A histidine sits on a helix of the target, a bacterial winged helix-turn-helix transcriptional regulator, right beside a phenylalanine. Its ring offers a binder both hydrogen-bonding nitrogens and a flat face to rest against. The binder here is a nanobody of 119 residues.

Target sequence: MTTKATHSNLDHTLMALADPTRRAILQRLFHGEARVTELAQPFDMSLNAVSKHIRMLERAHLVRRRRSGREHFLSFNPRPFDEAASWLETQRAFWASRLDDLDALLRAEDGAAPKPPVGKRKGRARASR

Starting nanobody: QVQLVESGGGLVQAGGSLRLSCAASGYTSSILTMGWYRQAPGKERELVAGIEVESGITYYADSVKGRFTISRDNAKNTVYLQMNSLKPEDTAVYYCAAIVLSGSLRRYWGQGTQVTVSS

The two are predicted to dock like this:
Amino acid sequence: MTTKATHSNLDHTLMALADPTRRAILQRLFHGEARVTELAQPFDMSLNAVSKHIRMLERAHLVRRRRSGREHFLSFNPRPFDEAASWLETQRAFWASRLDDLDALLRAEDGAAPKPPVGKRKGRARASR
Amino acid sequence: QVQLVESGGGLVQAGGSLRLSCAASGYTSSILTMGWYRQAPGKERELVAGIEVESGITYYADSVKGRFTISRDNAKNTVYLQMNSLKPEDTAVYYCAAIVLSGSLRRYWGQGTQVTVSS
């Protein structure tokens, strides 16, 4: 069985982003690295609960950890985030284009006329009489 | 795409207060989070406070927690930094930043506003 790393990582990325606490953690990390205690600061939950969210972000490779002495610093990894964002934009652009094509088709059927070259004639109501 | 204009800096005595404003314009609907950073002479620029647009969750550097408050006026796309109990070590150029998702994450900076706290 070959590894499907690209799809598997996108799935982990989207699942990790589907939680408001994890999104808040990431948005703090957009500003720069932080300790776990700093990331927990705005939440009314235990450090253990925040750490579980951080581990889910690490599994998705959205967050990296480095040690300096006893301190653990977390940083944002933009690559899986940008890949997920790019995927979503591609889907949106694809469906927007299909809806434009469908609209053009429906206008041509309403007019009951052969579709002209796009640059010469807009799909408007100029009736050929 | 996004332009940021800071105001409200100036000279104030230790123990005093200032309120900084940052007005965002341009394509502001894609802003995810905004923040205030500061840079003292010879020092690196550091995050002072940040706020999430969606949830209103705020963050503070340890050195300013309890003294500074970040807030946002959604209707005007303006972020404020209320600075109370100011100390000489708060002296710096304060920069507004916005982090925007437009294809990828991008950070935009304002021009900076000087805050000077005299003893």

All structures and outcomes here are computed rather than measured, so each statement about binding is a prediction drawn from a modelled interface. Residues are numbered sequentially along each chain, not by an antibody scheme.

In the starting model, that histidine, target His31, forms hydrogen bonds with binder Thr33 and Tyr37 and lies against binder Leu47 and Ile99. Its neighbor, target Phe30, meets the binder's Leu32, Ile99 and Leu105, while the nanobody's CDR2 loop reaches toward target Ala24, Gln27 and Pro42. Each design below is made from and compared with the baseline, meaning the best design so far, which at first is the starting nanobody.

## Design 1: position 105

With isoleucine in place of Leu105, in the binder's CDR3, predicted affinity rises. The leucine lies against an aromatic patch made of target Phe30, Phe76 and Phe81, and the isoleucine touches the same rings. The two side chains are equal in size and similarly hydrophobic, but isoleucine branches closer to the backbone. It may fit the patch more snugly, although the contacts alone do not show why it is preferred. Ile105 joins the baseline.

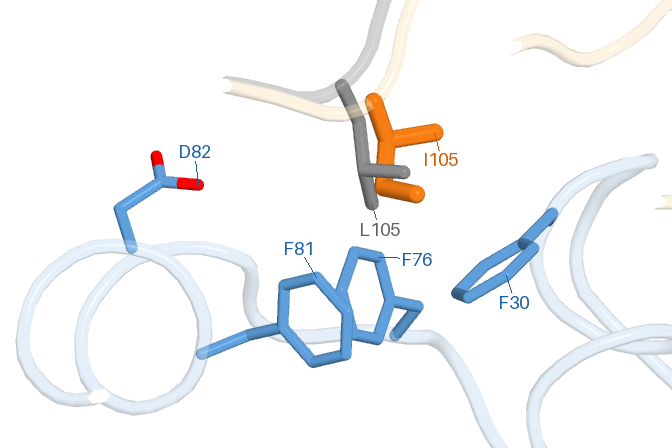
Isoleucine (orange) in place of binder Leu105 (gray), with target Phe30, Phe76, Phe81 and Asp82 in blue. Here and below, any dashes link polar atoms that lie close in one sampled model; a bond that most other predictions lack is treated as absent in the text.

## Design 2: positions 34 and 55

This design puts glutamate in place of Met34 in CDR1 and glycine in place of Ser55 in CDR2, and the predicted effect is neutral. Binder residue 34 only grazes target His31, whether it is methionine or glutamate. Residue 55 has no consistent partner on the target in either form. Even substantial chemical changes can pass unnoticed at positions so little involved in the interface. Neither is carried forward.

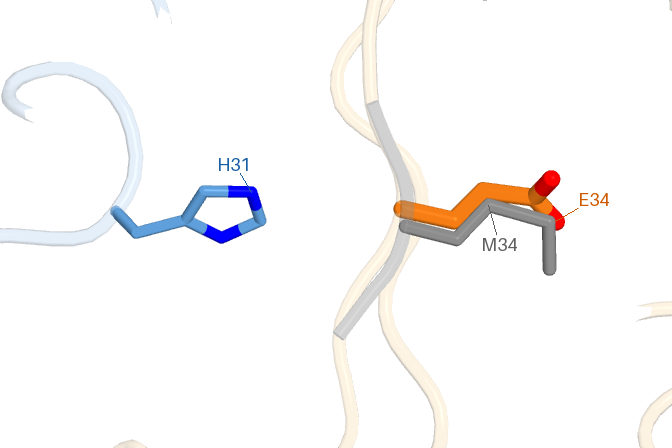
Glutamate in place of binder Met34, near target His31.

## Design 3: positions 34 and 52

Isoleucine in place of Met34, together with glutamine in place of Glu52 in CDR2, is favored by the calculation. Binder residue 34 still makes only glancing contact with target His31. Gln52 lies against target Ala24 and Gln27, as the glutamate does, and adds a hydrogen bond to the backbone of Ala24. Elsewhere, a close approach between two negative charges, binder Asp62 and target Glu38, disappears.

Glutamine's amide can donate a hydrogen bond to a backbone carbonyl, which a charged glutamate cannot. That is a plausible source of the gain, but the changes arrive together and neither can be credited alone. Both enter the baseline.

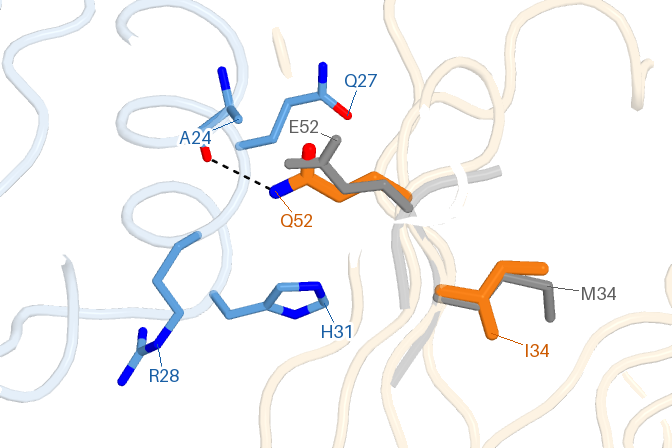
Glutamine in place of binder Glu52 and isoleucine in place of Met34, with target Ala24, Gln27, Arg28 and His31.

## Design 4: position 104

Arginine in place of Ser104, in CDR3, leaves predicted affinity about where it is. The serine just brushes target Asp82, so a long, positively charged side chain might seem well placed for a salt bridge. In the model, however, the arginine makes no more of that contact than the serine does. Opposite charges need suitable geometry as well as proximity. The baseline keeps Ser104.

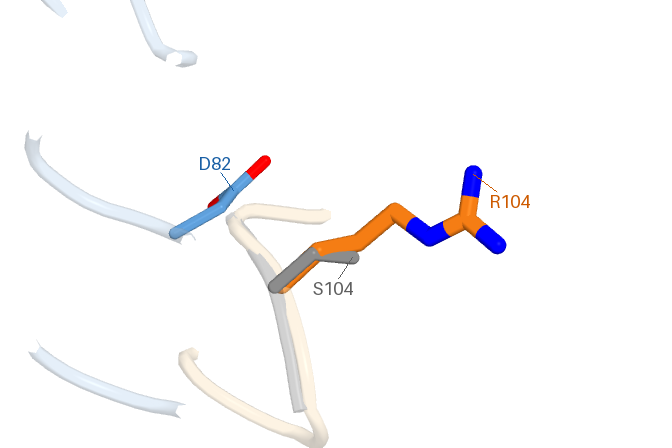
Arginine in place of binder Ser104, near target Asp82.

## Design 5: positions 52 and 99

With alanine in place of Gln52 and proline in place of Ile99 in CDR3, the predicted effect is negative. Alanine still touches target Gln27 but loses both the packing and the hydrogen bond with Ala24. Proline retains the isoleucine's contacts with target Phe30 and His31. The surroundings adjust as well: binder Leu32 and Thr33 now reach target Gln27, Thr33 also meets Phe30, and binder Ile105 loses touch with target Phe81.

The missing hydrogen bond may be the cost, or proline's rigid backbone may reshape CDR3, and this design cannot separate the two. Both changes are dropped.

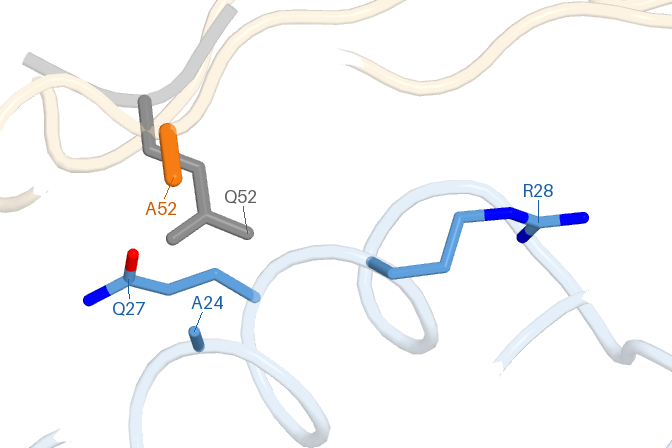
Alanine in place of binder Gln52, with target Ala24, Gln27 and Arg28.

## Design 6: positions 33 and 34

Valine in place of Thr33 and leucine in place of Ile34, both in CDR1, are computed to be strongly unfavorable as a pair. In the baseline, Thr33 rests against target His31 and hydrogen-bonds to it, while Ile34 hardly reaches it. The variant cannot be placed reliably on the target, so its contacts are unknown.

Valine has nearly the shape of threonine, with a methyl group where the hydroxyl would be. Loss of the bond to His31 is therefore a reasonable suspect, though the leucine may contribute. The baseline stands.

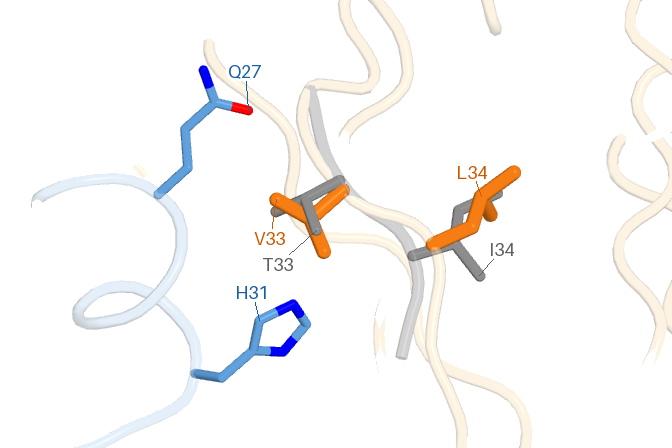
Valine in place of binder Thr33 and leucine in place of Ile34, laid onto the baseline pose beside target Gln27 and His31.

## Design 7: position 107

Lysine in place of Arg107, in CDR3, is neither favored nor disfavored by the calculation. The arginine donates a hydrogen bond to the backbone of target Phe30, whereas the lysine only skims Phe30 and His31. This suggests that the bond contributes little, at least while the position keeps a long, positively charged side chain. Arg107 stays.

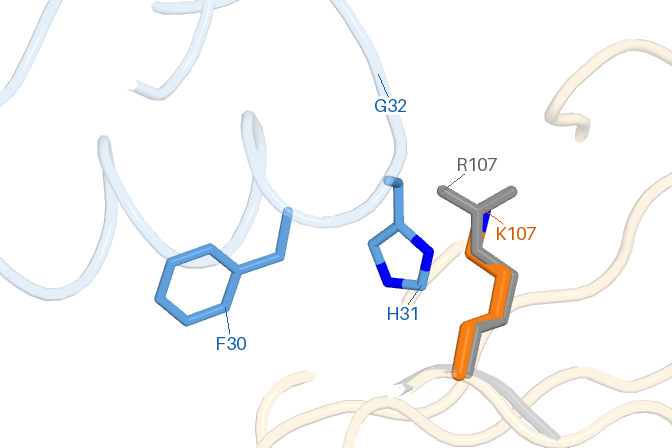
Lysine in place of binder Arg107, with target Phe30, His31 and Gly32.

## Design 8: positions 57 and 59

When CDR2 carries valine in place of Ile57 and leucine in place of Tyr59, predicted affinity falls sharply. In the baseline, Ile57 rests on Pro42 and Phe43 in a target loop. Tyr59 lies against target Arg28 and Pro42 and hydrogen-bonds to the backbone of Ala24.

In the variant, the nanobody sits differently on the target. Binder Val57 meets target Phe94, binder Leu59 meets target Phe94, Ser97, Leu99 and Leu102, and binder Ile99 comes away from target His31. Both new side chains are smaller, and leucine lacks tyrosine's ring and hydroxyl, so together they may be unable to hold the original arrangement. New contacts elsewhere need not mean a better interface. Neither change is kept.

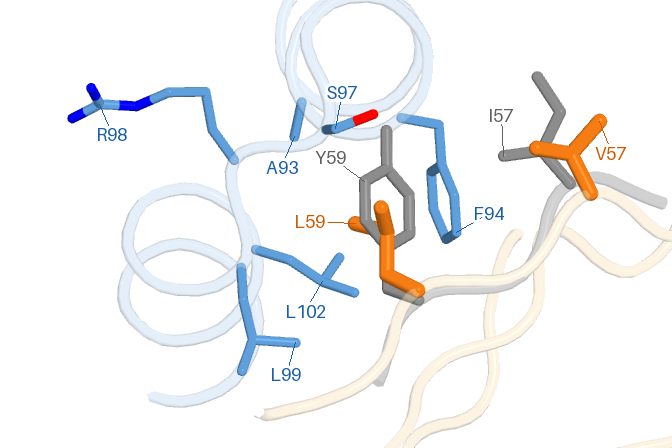
Leucine in place of binder Tyr59 and valine in place of Ile57, with the baseline binder laid onto the new pose near target Phe94, Ser97, Leu99 and Leu102.

## Design 9: position 32

Asparagine in place of Leu32, in CDR1, has a large negative predicted effect. Leucine lies against the ring of target Phe30, while asparagine gives up that contact and touches target Gln27. Because this is a single change, the loss can be assigned to position 32. The likely reason is that a short polar amide is a poor substitute for a hydrocarbon side chain covering an aromatic ring. Leu32 remains in the baseline.

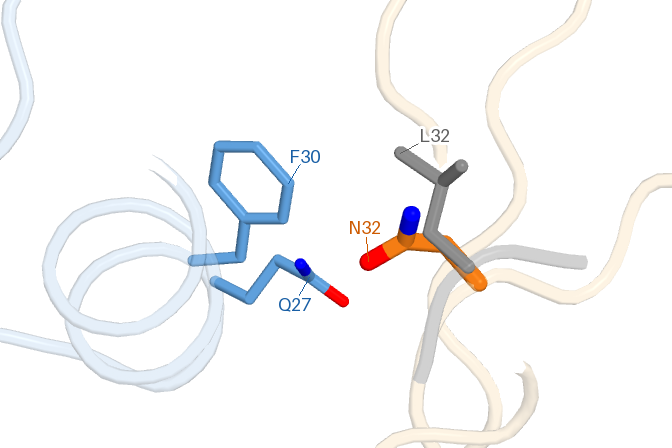
Asparagine in place of binder Leu32, with target Gln27 and Phe30.

## Design 10: positions 104 and 105

The combination of asparagine in place of Ser104 and asparagine in place of Ile105 is heavily disfavored by the calculation. Binder residue 104 keeps its marginal contact with target Asp82. At position 105, packing against target Phe30, Phe76 and Phe81 gives way to faint contacts with Phe76, Pro78, Phe81 and Asp82. Removing hydrophobic cover from the aromatic patch is the likelier cause, although the changes are not tested separately. Both are set aside.

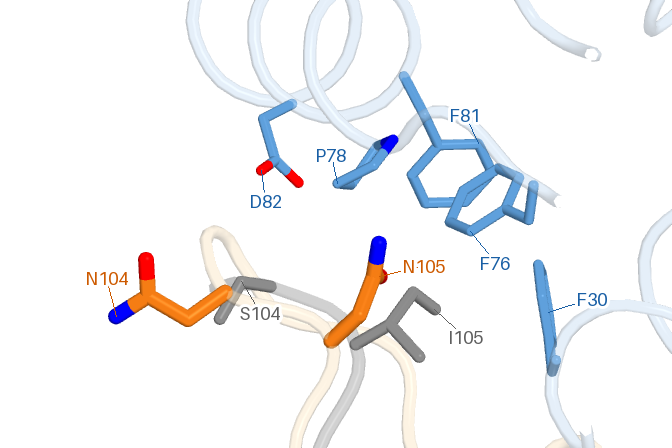
Asparagines in place of binder Ile105 and Ser104, with target Phe30, Phe76, Pro78, Phe81 and Asp82.

## Design 11: position 57

With leucine in place of Ile57, predicted affinity is essentially unchanged. Either side chain lies against target Pro42 and Phe43. This loop appears to accept a hydrophobic group of that size regardless of where it branches, in contrast to the aromatic patch, where the calculation distinguishes the same two amino acids. The baseline retains Ile57.

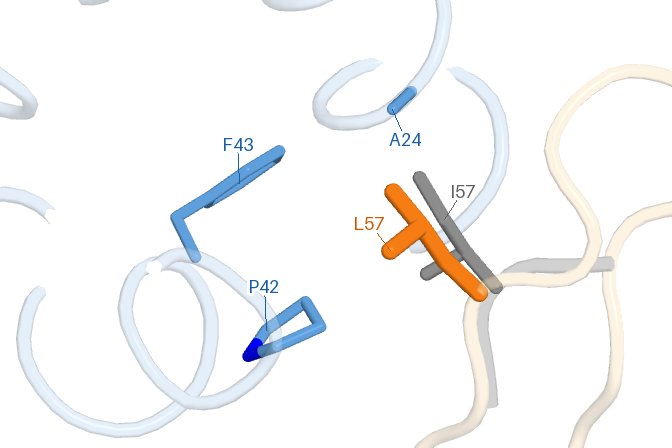
Leucine in place of binder Ile57, with target Ala24, Pro42 and Phe43.

## Design 12: positions 32 and 107

Here the binder has threonine in place of Leu32 and leucine in place of Arg107, and the result is computed to be very unfavorable. Both baseline residues engage target Phe30, Leu32 by packing and Arg107 through a hydrogen bond to its backbone. The variant yields no trustworthy binding arrangement from which to read new contacts.

A smaller, more polar residue at position 32 may do harm much as asparagine does. Yet leucine at 107 also removes a charge that lysine preserves, so either change could matter. Neither goes forward.

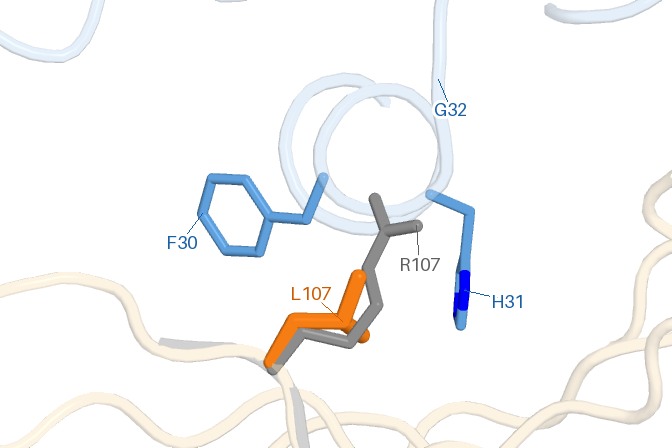
Leucine in place of binder Arg107, laid onto the baseline pose beside target Phe30, His31 and Gly32.

## Design 13: position 33

Methionine in place of Thr33 makes predicted affinity fall steeply. The threonine sits against target His31 and hydrogen-bonds to it, but with methionine the model finds no dependable placement for the nanobody. Methionine is longer and has no hydroxyl, so it could both crowd the site and forfeit the bond. The missing hydroxyl is a feature it shares with the valine of design 6, which supports a role for that group without proving it. Thr33 is retained.

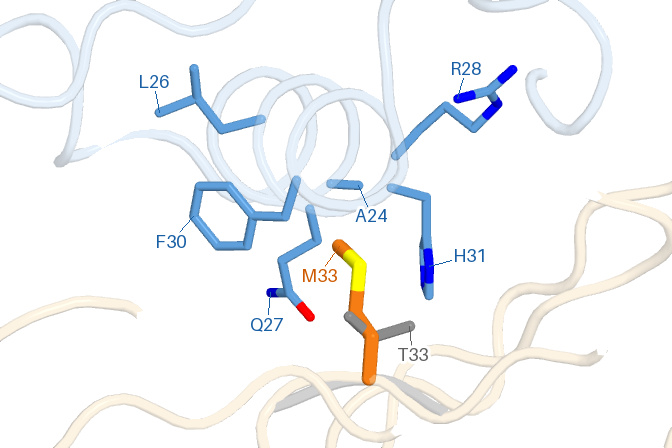
Methionine in place of binder Thr33, laid onto the baseline pose among target residues including Gln27, Arg28, Phe30 and His31.

## Design 14: position 104

Threonine in place of Ser104 is computed to be neutral. It forms a hydrogen bond with target Asp82, which the serine scarcely touches. The bond brings no clear benefit, perhaps because water serves an exposed aspartate about equally well. Together with the arginine result, this suggests that position 104 has little influence. The baseline is unchanged.

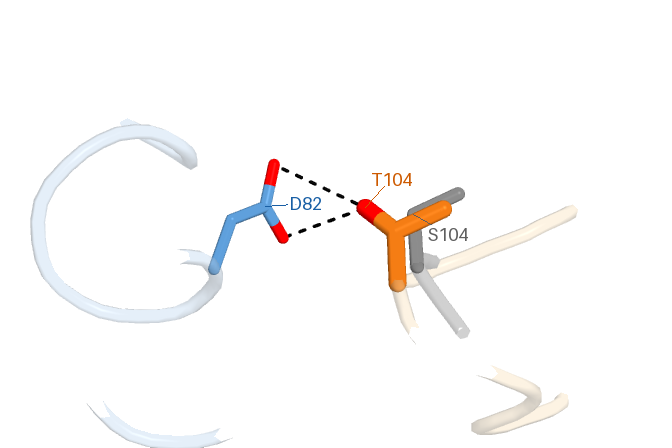
Threonine in place of binder Ser104, near target Asp82.

## Design 15: positions 34 and 105

With arginine in place of Ile34 and arginine in place of Ile105, the predicted effect is strongly negative. In the baseline, Ile34 is at the fringe of target His31 and Ile105 nestles against target Phe30, Phe76 and Phe81. The variant's position on the target is too uncertain to assign contacts.

A charged group may be costly to bury in the aromatic patch. Residue 34 typically points into a nanobody's core, so arginine could also disturb the fold, though the tolerance of glutamate in design 2 argues against blaming charge alone there. Both changes are discarded.

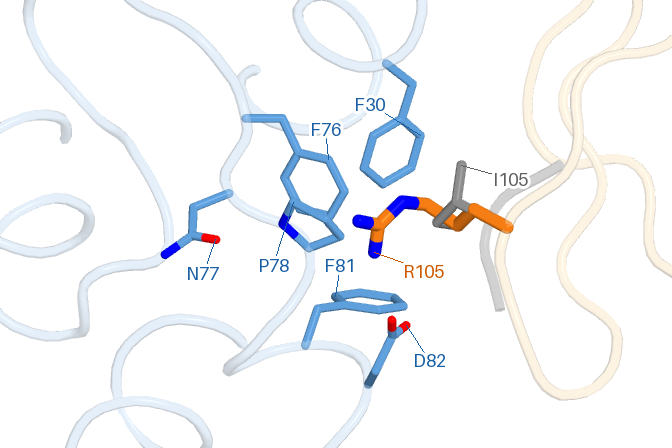
Arginine in place of binder Ile105, laid onto the baseline pose near target Phe30, Phe76, Pro78, Phe81 and Asp82.

## The resulting nanobody

The best design overall is design 3, which carries isoleucine in place of Met34, glutamine in place of Glu52 and isoleucine in place of Leu105. The calculation strongly favors it over the starting nanobody, although confidence in its modelled interface is only moderate.

Final sequence: QVQLVESGGGLVQAGGSLRLSCAASGYTSSILTIGWYRQAPGKERELVAGIQVESGITYYADSVKGRFTISRDNAKNTVYLQMNSLKPEDTAVYYCAAIVLSGSIRRYWGQGTQVTVSS

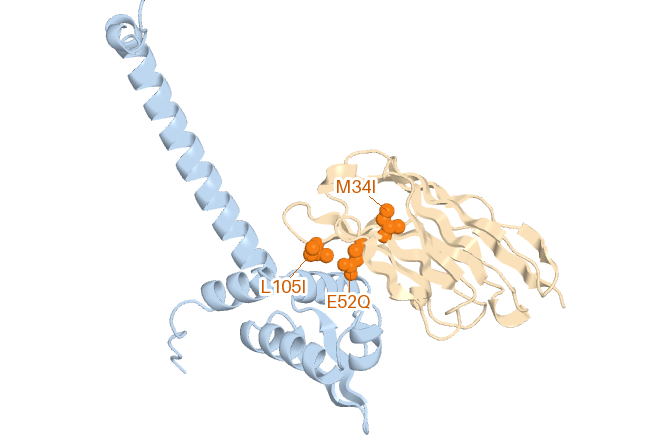
The whole final complex, with the target in pale blue, the binder in pale orange and the side chains that differ from the start as orange spheres.

## What this target wants from a binder

The predictions favor hydrophobic cover for target Phe30, Phe76 and Phe81. Binder Leu32, Ile99, Leu101 and Ile105 provide it, with isoleucine preferred over leucine at 105. At target His31, they favor a compact hydrogen-bonding residue, binder Thr33, accompanied in the model by Tyr37 and Leu47 of the framework.

In CDR2, the favored arrangement has Gln52 and Tyr59 hydrogen-bonding to the backbone of target Ala24, with isoleucine or leucine at 57 against target Pro42 and Phe43. The evidence for positions 52 and 59, like that for Ile34, comes only from paired changes, and the salt bridge from binder Asp62 to target Arg35 is untested. Binder position 104 accepts arginine or threonine, and 107 accepts lysine, without predicted gain.

The predictions argue against polar or charged side chains at binder positions 32 and 105, against a nonpolar replacement for Thr33, against shrinking 57 and 59 together, and against pairing alanine at 52 with proline at 99. They favor conservative changes that keep the target's phenylalanines covered and its histidine hydrogen-bonded.